Scientist: The surface in question is a patch of strands and neighbouring loops on PCu(A)C, a copper chaperone from Gammaproteobacteria, where small nonpolar side chains lie beside polar and acidic ones. A nanobody covers it, numbered sequentially along its chain.

The target is: MRAALLLLAVLLTACGAPEPPLVVGELEITKPMPGRRMSAGYLVLANNTDEPLRITRVESPQFNSVEVHETTITDGVSRMRKLAELTVPAHDSVTLQRGGKHLMLMGPKDLEGAVTLQFFSGGTPILSVNYTFPEEGDQ

The starting nanobody is: EVQLVESGGGLVQAGGSLGLSCSASGLTISRHAMGWYRQAPGKQREFVARIFINGFTLYADTVKGRFTISRDNAKNTVYLQMNSLKPEDTAVYYCSSAGAGTPRYWGQGTLVTVSS

A model of the two together, with the target as the first chain:
């Protein structure tokens, strides 16, 4: 009994950080724009690890595809481009916000429930989060 | 040698407020994610709040809206303002630091007791 408890205590203290390697804060997903069949996603991605985290793919079962985009304004002209990856520096965070980096969620399917976002580094899943639209009722 | 020294703990009535400080030496807090953890008697240490290198703050759900983490980089000091305290906030509070290429450092802790 005591030997098993000591092993559990050692395992719990060996990580130094029991939290997930990537944390999402301030998540907002817009309802699909009329006529465009797409939503935007805004959030903070915070890296709890000692290494940079490279987000290479984002998926959602409720959409056909999700891409990371960046909006830039040059000489009053707004341009948007797809990013192949998003890097979150060690022990730091990146903000995806209007007028900057953001998610584009395309091809909405059934949005009556929660929207799930799944984040990957290479082929490795690192985080899954759920979002419920603010106006979703019991209906 | 890195030292994190917490202060400001004590006894406070439920509904009251208390401010904790964490003075750092041997490291520059603006280059680290700084945080507060707490451990109640008989329980596992749990996350309370963190301030990331770029200033983004994160809170445990149990304290969100009541606690505020902040820092003063010029004084190399991290703060935890605790408002609307509850008996379940009774714990030893630890300051912690994490940064790329450095080990995680911990303070010795400061006791906060919230009486009902």

Colleague: Every structure and binding effect we discuss is computed, not measured. The nanobody mainly uses CDR2, at positions 50 to 58, while its framework residues Y37 and F47 meet target E19. Each mutant is compared with the parent, the best design so far.

Scientist: Binder F56 rests on target V44, A46 and S93, while G99 and A100 in CDR3 only graze the area around target H91. Is binding worse or better with F56Y, G99H and A100T?

Colleague: Much worse, by prediction. No reliable pose emerges, so there are no new contacts to read. Tyrosine's hydroxyl may suit that largely nonpolar patch poorly.

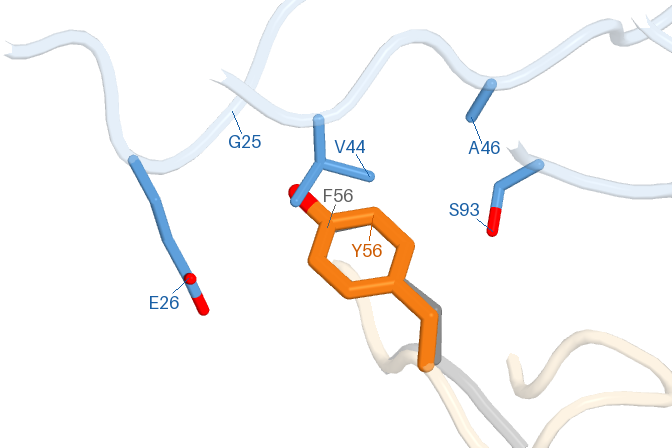
F56Y laid onto the parent's pose near target V44, A46 and S93, with the old side chain gray, the new one orange and target residues blue. Here and below, any dashes link polar atoms that lie close in one sampled model; the description keeps to bonds found in a majority of the models.

Scientist: Binder F52 lies against target A46, H91 and D92. What happens when the binder carries F52Y and G99R?

Colleague: Predicted binding deteriorates sharply, and the placement becomes uncertain. Both swaps add bulk and polarity, but their effects can't be separated.

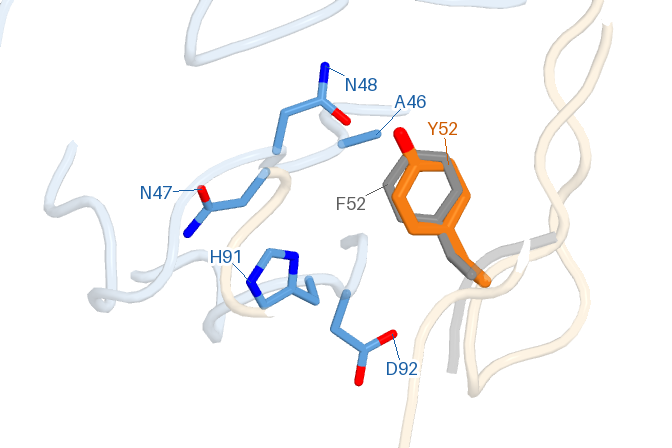
F52Y laid onto the parent's pose near target A46, H91 and D92.

Scientist: In CDR1, binder A33 brushes target H91. Binder N54 hydrogen-bonds to target D92 and S93. Is binding gained or reduced with A33T and N54Q?

Colleague: Greatly reduced in the model, with no dependable pose. Glutamine's extra carbon might carry its amide past those close partners.

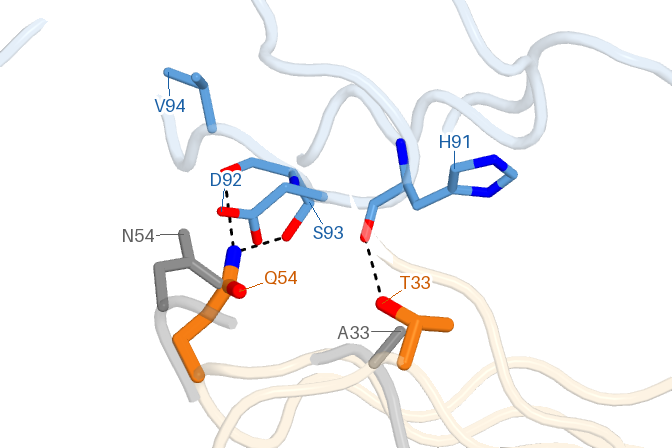
N54Q and A33T beside target H91, D92 and S93.

Scientist: Take both CDR2 phenylalanines, which share target A46, and the glycine near H91. Do F52W, F56L and G99D tend to improve or spoil binding?

Colleague: They're predicted to spoil it badly, leaving the complex unresolved. Enlarging one ring and removing the other could upset the fit across the strands.

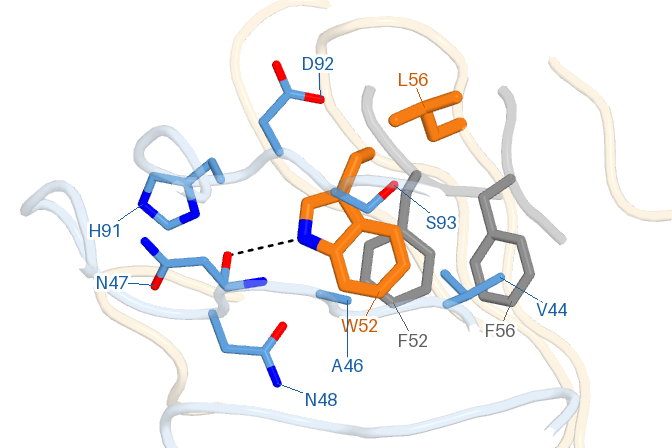
F52W and F56L near target V44, A46, H91 and S93.

Scientist: I only have budget for variants that improve binding. Does F56R with G99Y qualify, again replacing the ring on target V44 and A46?

Colleague: It doesn't; computed binding falls steeply and no pose is convincing. Valine and alanine offer nothing to balance an arginine's charge, which may contribute.

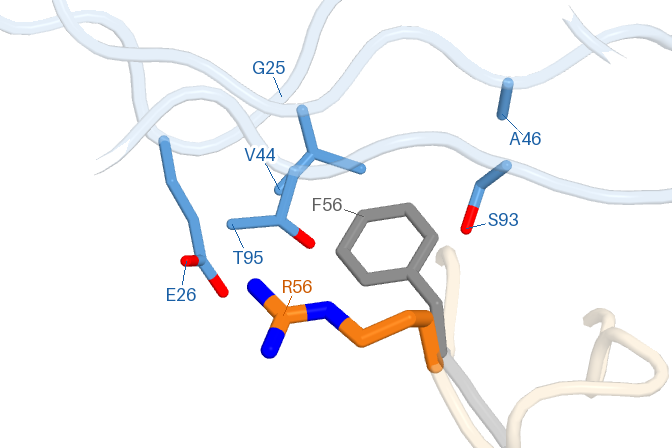
F56R laid onto the parent's pose near target V44, A46 and S93.

Scientist: Binder L58 touches target V23, next to the patch under F56. Is binding worse or better with F56L and L58I?

Colleague: Far worse, the prediction says, without a trustworthy placement. Both swaps stay hydrophobic, so greasiness alone seems insufficient and shape may matter.

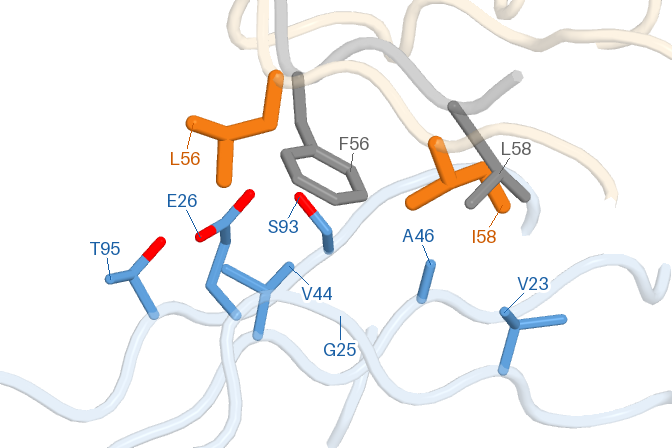
F56L and L58I near target V23, V44 and A46.

Scientist: What happens with F52Q, F56T and G99Y, which replace both rings covering target A46 and the glycine by H91?

Colleague: Binding probably deteriorates a great deal; the model can't settle on a pose. Smaller polar side chains would plausibly leave that surface poorly covered.

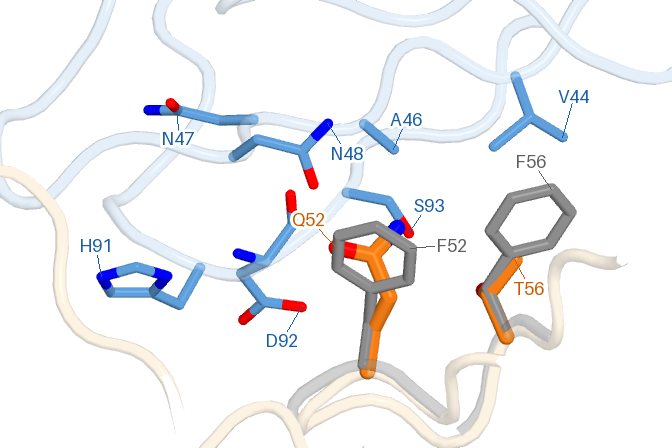
F52Q and F56T laid onto the parent's pose near target V44, A46 and D92.

Scientist: Binder R50 forms a salt bridge with target E19 and a hydrogen bond with N48. Binder I53, like F52, lies against target H91 and D92, and also bonds backbone to backbone with H91. Is binding gained or reduced with R50S, F52K and I53P?

Colleague: Gained, by a large predicted margin, so this becomes the parent. The pose shifts. K52 takes over the links to E19 and N48 and touches S93, S50 hydrogen-bonds to E19, and P53 rests on D92.

Elsewhere, binder F47 gains a backbone hydrogen bond with target A17 and contact with P18. Binder N54 leaves D92 and picks up target T95, and Y37 loses its bond to E19. Moving the positive charge may let the framework settle against the target's loop, though no single swap can claim the credit.

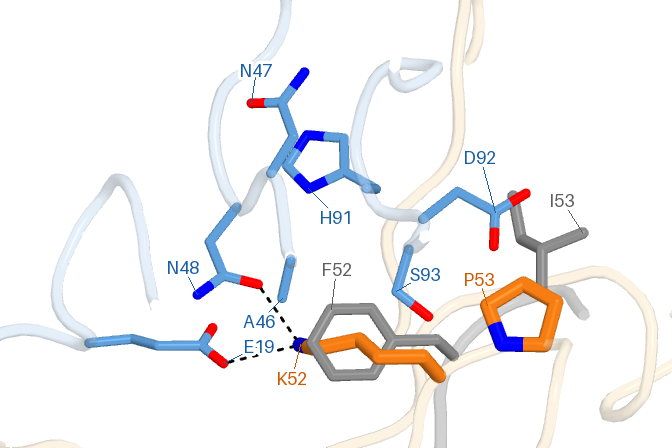
F52K and I53P near target E19, N48, H91 and D92.

Scientist: Now binder N54 bonds to target S93 and T95, and L58 still touches V23. Do N54S and L58I tend to improve or spoil binding?

Colleague: They're expected to improve it, and both carry forward into the new parent. S54 gives up T95 but hydrogen-bonds to S93 and D92, the latter through a backbone bond too. I58 stays on V23. The shorter serine seems to fit the shifted pose, though isoleucine may also help. L58I appeared in a losing mutant earlier, so company matters.

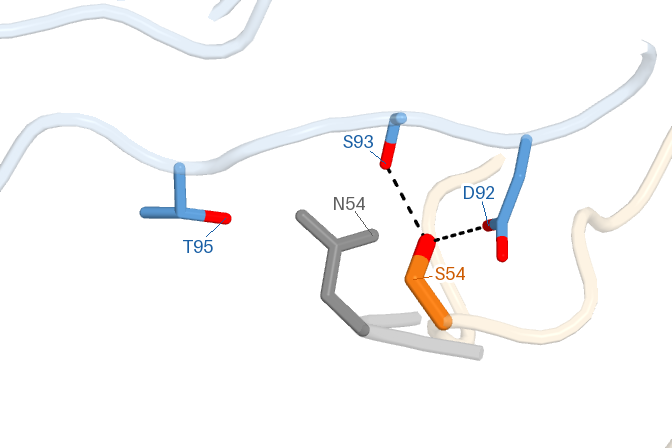
N54S beside target D92, S93 and T95.

Scientist: Binder S54 has those bonds, F56 now covers target G25 as well as V44, A46 and S93, and A98 touches H91. Do S54F, F56Y and A98T merit my budget?

Colleague: They don't; modelled binding drops heavily. F54 merely leans on D92, Y56 loses G25 and S93, and T98 stays on H91. Trading hydrogen bonds for a ring against a carboxylate is a likely cost.

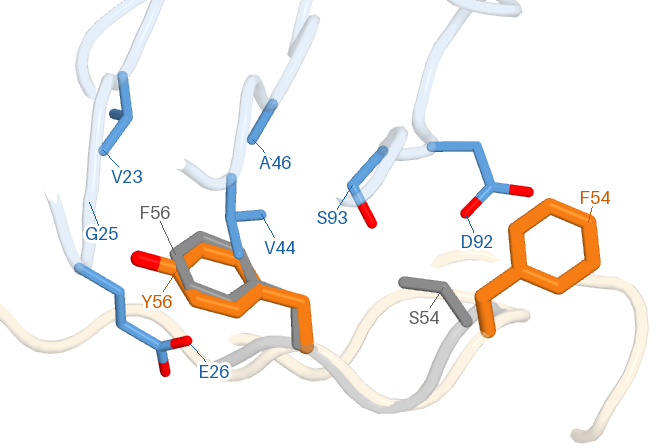
F56Y and S54F near target V44, A46, D92 and S93.

Scientist: Is binding worse or better with F56M and G99D, changing that same ring and the glycine skimming target H91?

Colleague: Much worse in the prediction, with no credible pose. Flexible methionine may not replace a flat ring, and aspartate adds negative charge near an already acidic site.

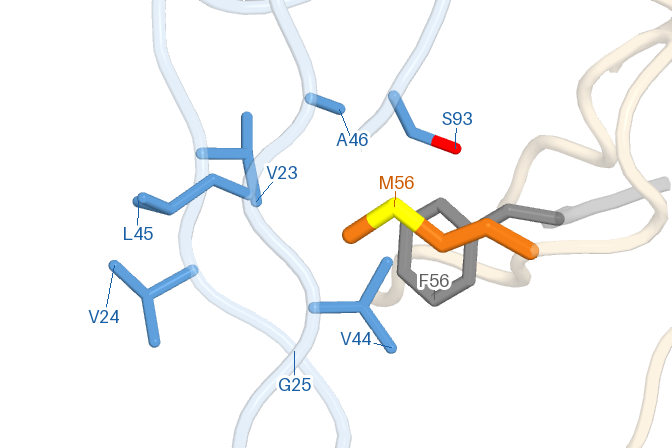
F56M near target G25, V44, A46 and S93.

Scientist: Binder S50 bonds to target E19, P53 sits on D92, and I58 on V23. What happens if S50R, P53I and I58L restore the starting residues there?

Colleague: Predicted binding deteriorates severely and the pose is in doubt. R50 might compete with the retained K52 for E19, suggesting that these positions work as a set.

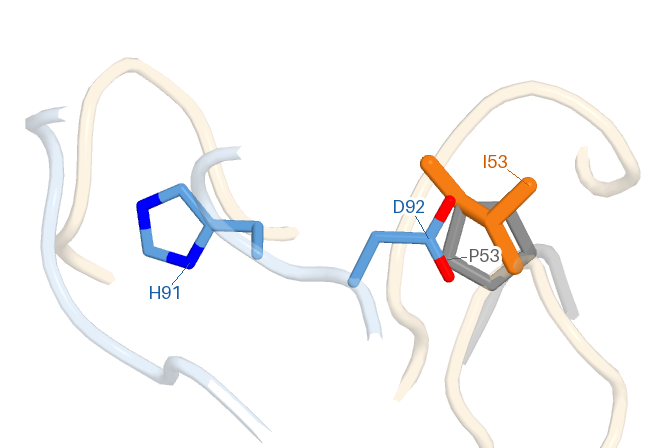
P53I laid onto the parent's pose near target H91 and D92.

Scientist: Is binding gained or reduced with S50N, P53N and F56Y, at the residues meeting target E19, D92 and the patch around V44?

Colleague: Strongly reduced, as computed. N50 hardly reaches E19, N53 stays on D92, and Y56 again loses G25 and S93. Binder Y37 regains its bond to E19 and K52 touches H91, but F47 leaves P18. Those gains apparently don't make up for the looser fit.

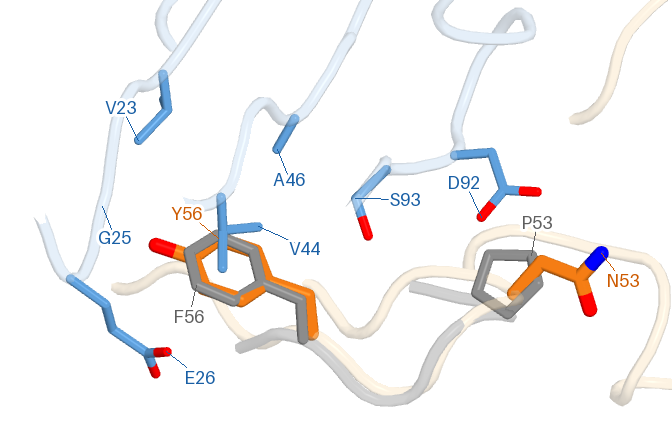
F56Y and P53N near target V44, A46, D92 and S93.

Scientist: Do S50H, P53Y and G99T, replacing small residues by target E19, D92 and H91, tend to improve or spoil binding?

Colleague: They're predicted to spoil it considerably, and no firm pose results. Aromatic rings may crowd places where compact residues allow a close approach.

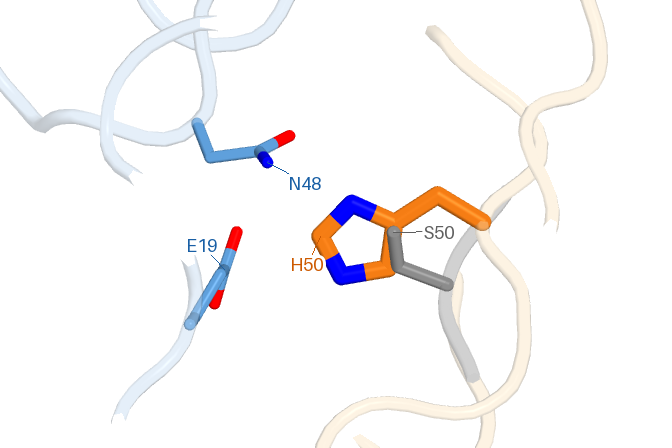
S50H near target E19 and N48.

Scientist: Suppose P53R, I58F and G99N replace the residues at target D92, V23 and H91. Is that worth my budget?

Colleague: No; expected binding goes far down. R53 makes a salt bridge with D92, F58 spreads over E19, P20 and V23, and N99 scarcely meets H91. Binder S54 loses its backbone bond to D92, perhaps because the loop is displaced. The contacts don't fully explain so large a loss.

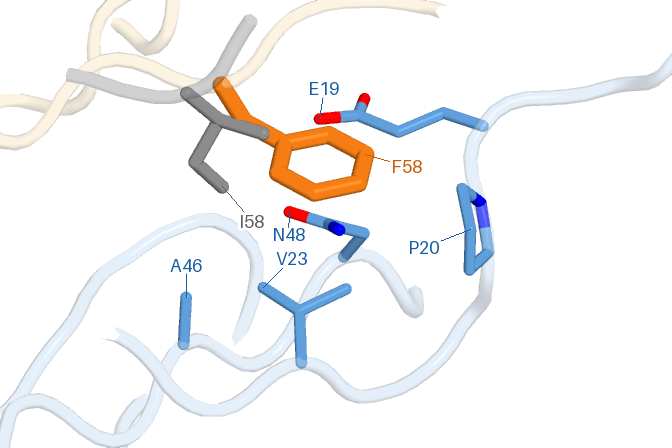
I58F near target E19, P20 and V23.

Scientist: Binder K52 pairs with target E19, bonds to N48 and touches D92. Is binding worse or better with K52Y and G99R?

Colleague: Far worse, according to the model. Y52 keeps a bond to N48 and lies against A46, H91 and D92, while R99 only grazes H91. The salt bridge disappears, along with binder F47's hold on target A17 and P18. Those losses probably outweigh the added packing.

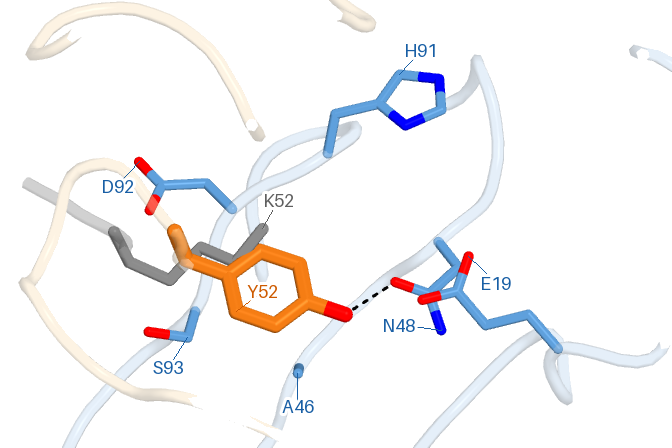
K52Y near target E19, A46, N48 and H91.

Scientist: What happens with K52R, S54T and G99N, changing the partners of target E19, D92 and S93, and the glycine by H91?

Colleague: Binding probably deteriorates sharply, with no reliable pose. Charge and hydroxyl are both preserved, so exact size may matter, although G99N could equally be responsible.

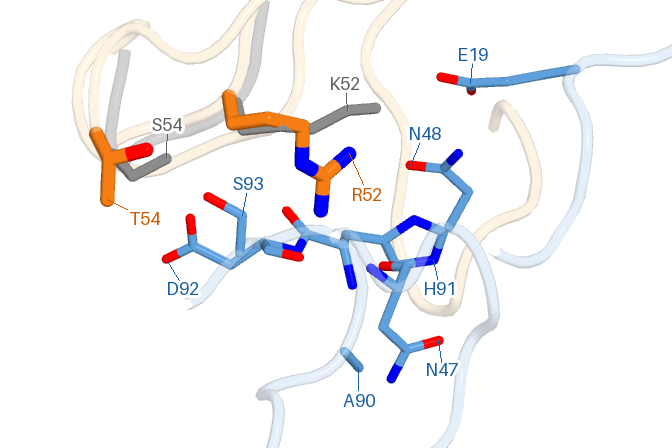
K52R and S54T laid onto the parent's pose near target E19, N48, D92 and S93.

Scientist: Which design comes out best overall?

Colleague: The one carrying R50S, F52K, I53P, N54S and L58I. Its predicted binding is far better than the start's, and its modelled interface is confident.

Its sequence is: EVQLVESGGGLVQAGGSLGLSCSASGLTISRHAMGWYRQAPGKQREFVASIKPSGFTIYADTVKGRFTISRDNAKNTVYLQMNSLKPEDTAVYYCSSAGAGTPRYWGQGTLVTVSS

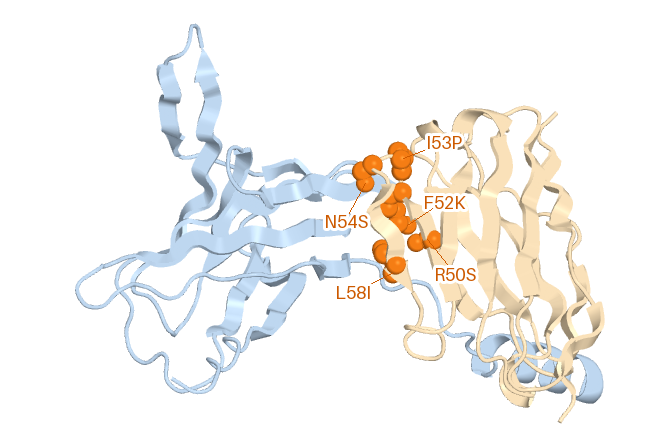
The whole final complex, with the target pale blue, the binder pale orange and side chains that differ from the start as orange spheres.

Scientist: So what does this target want from a binder?

Colleague: The predictions favor a lysine at binder position 52, reaching target E19 and N48, with a small serine at 50 also bonding to E19. They favor compact proline at 53 against target D92, and serine at 54 for hydrogen bonds to D92 and S93.

The nonpolar patch suits binder F56 over target G25, V44 and A46, with I58 on V23. Framework F47 holds the target loop from A17 to P20, and binder A33 and A98 rest on target H91.

The predictions argue against bulkier residues at binder positions 50, 53 and 54, and against replacing K52, F56 or G99. Every mutant that changes F56 or G99 fares badly, though always alongside other swaps, so the blame is uncertain. Above all, avoid adding contacts at the expense of the modelled bonds to target A17, E19 and D92.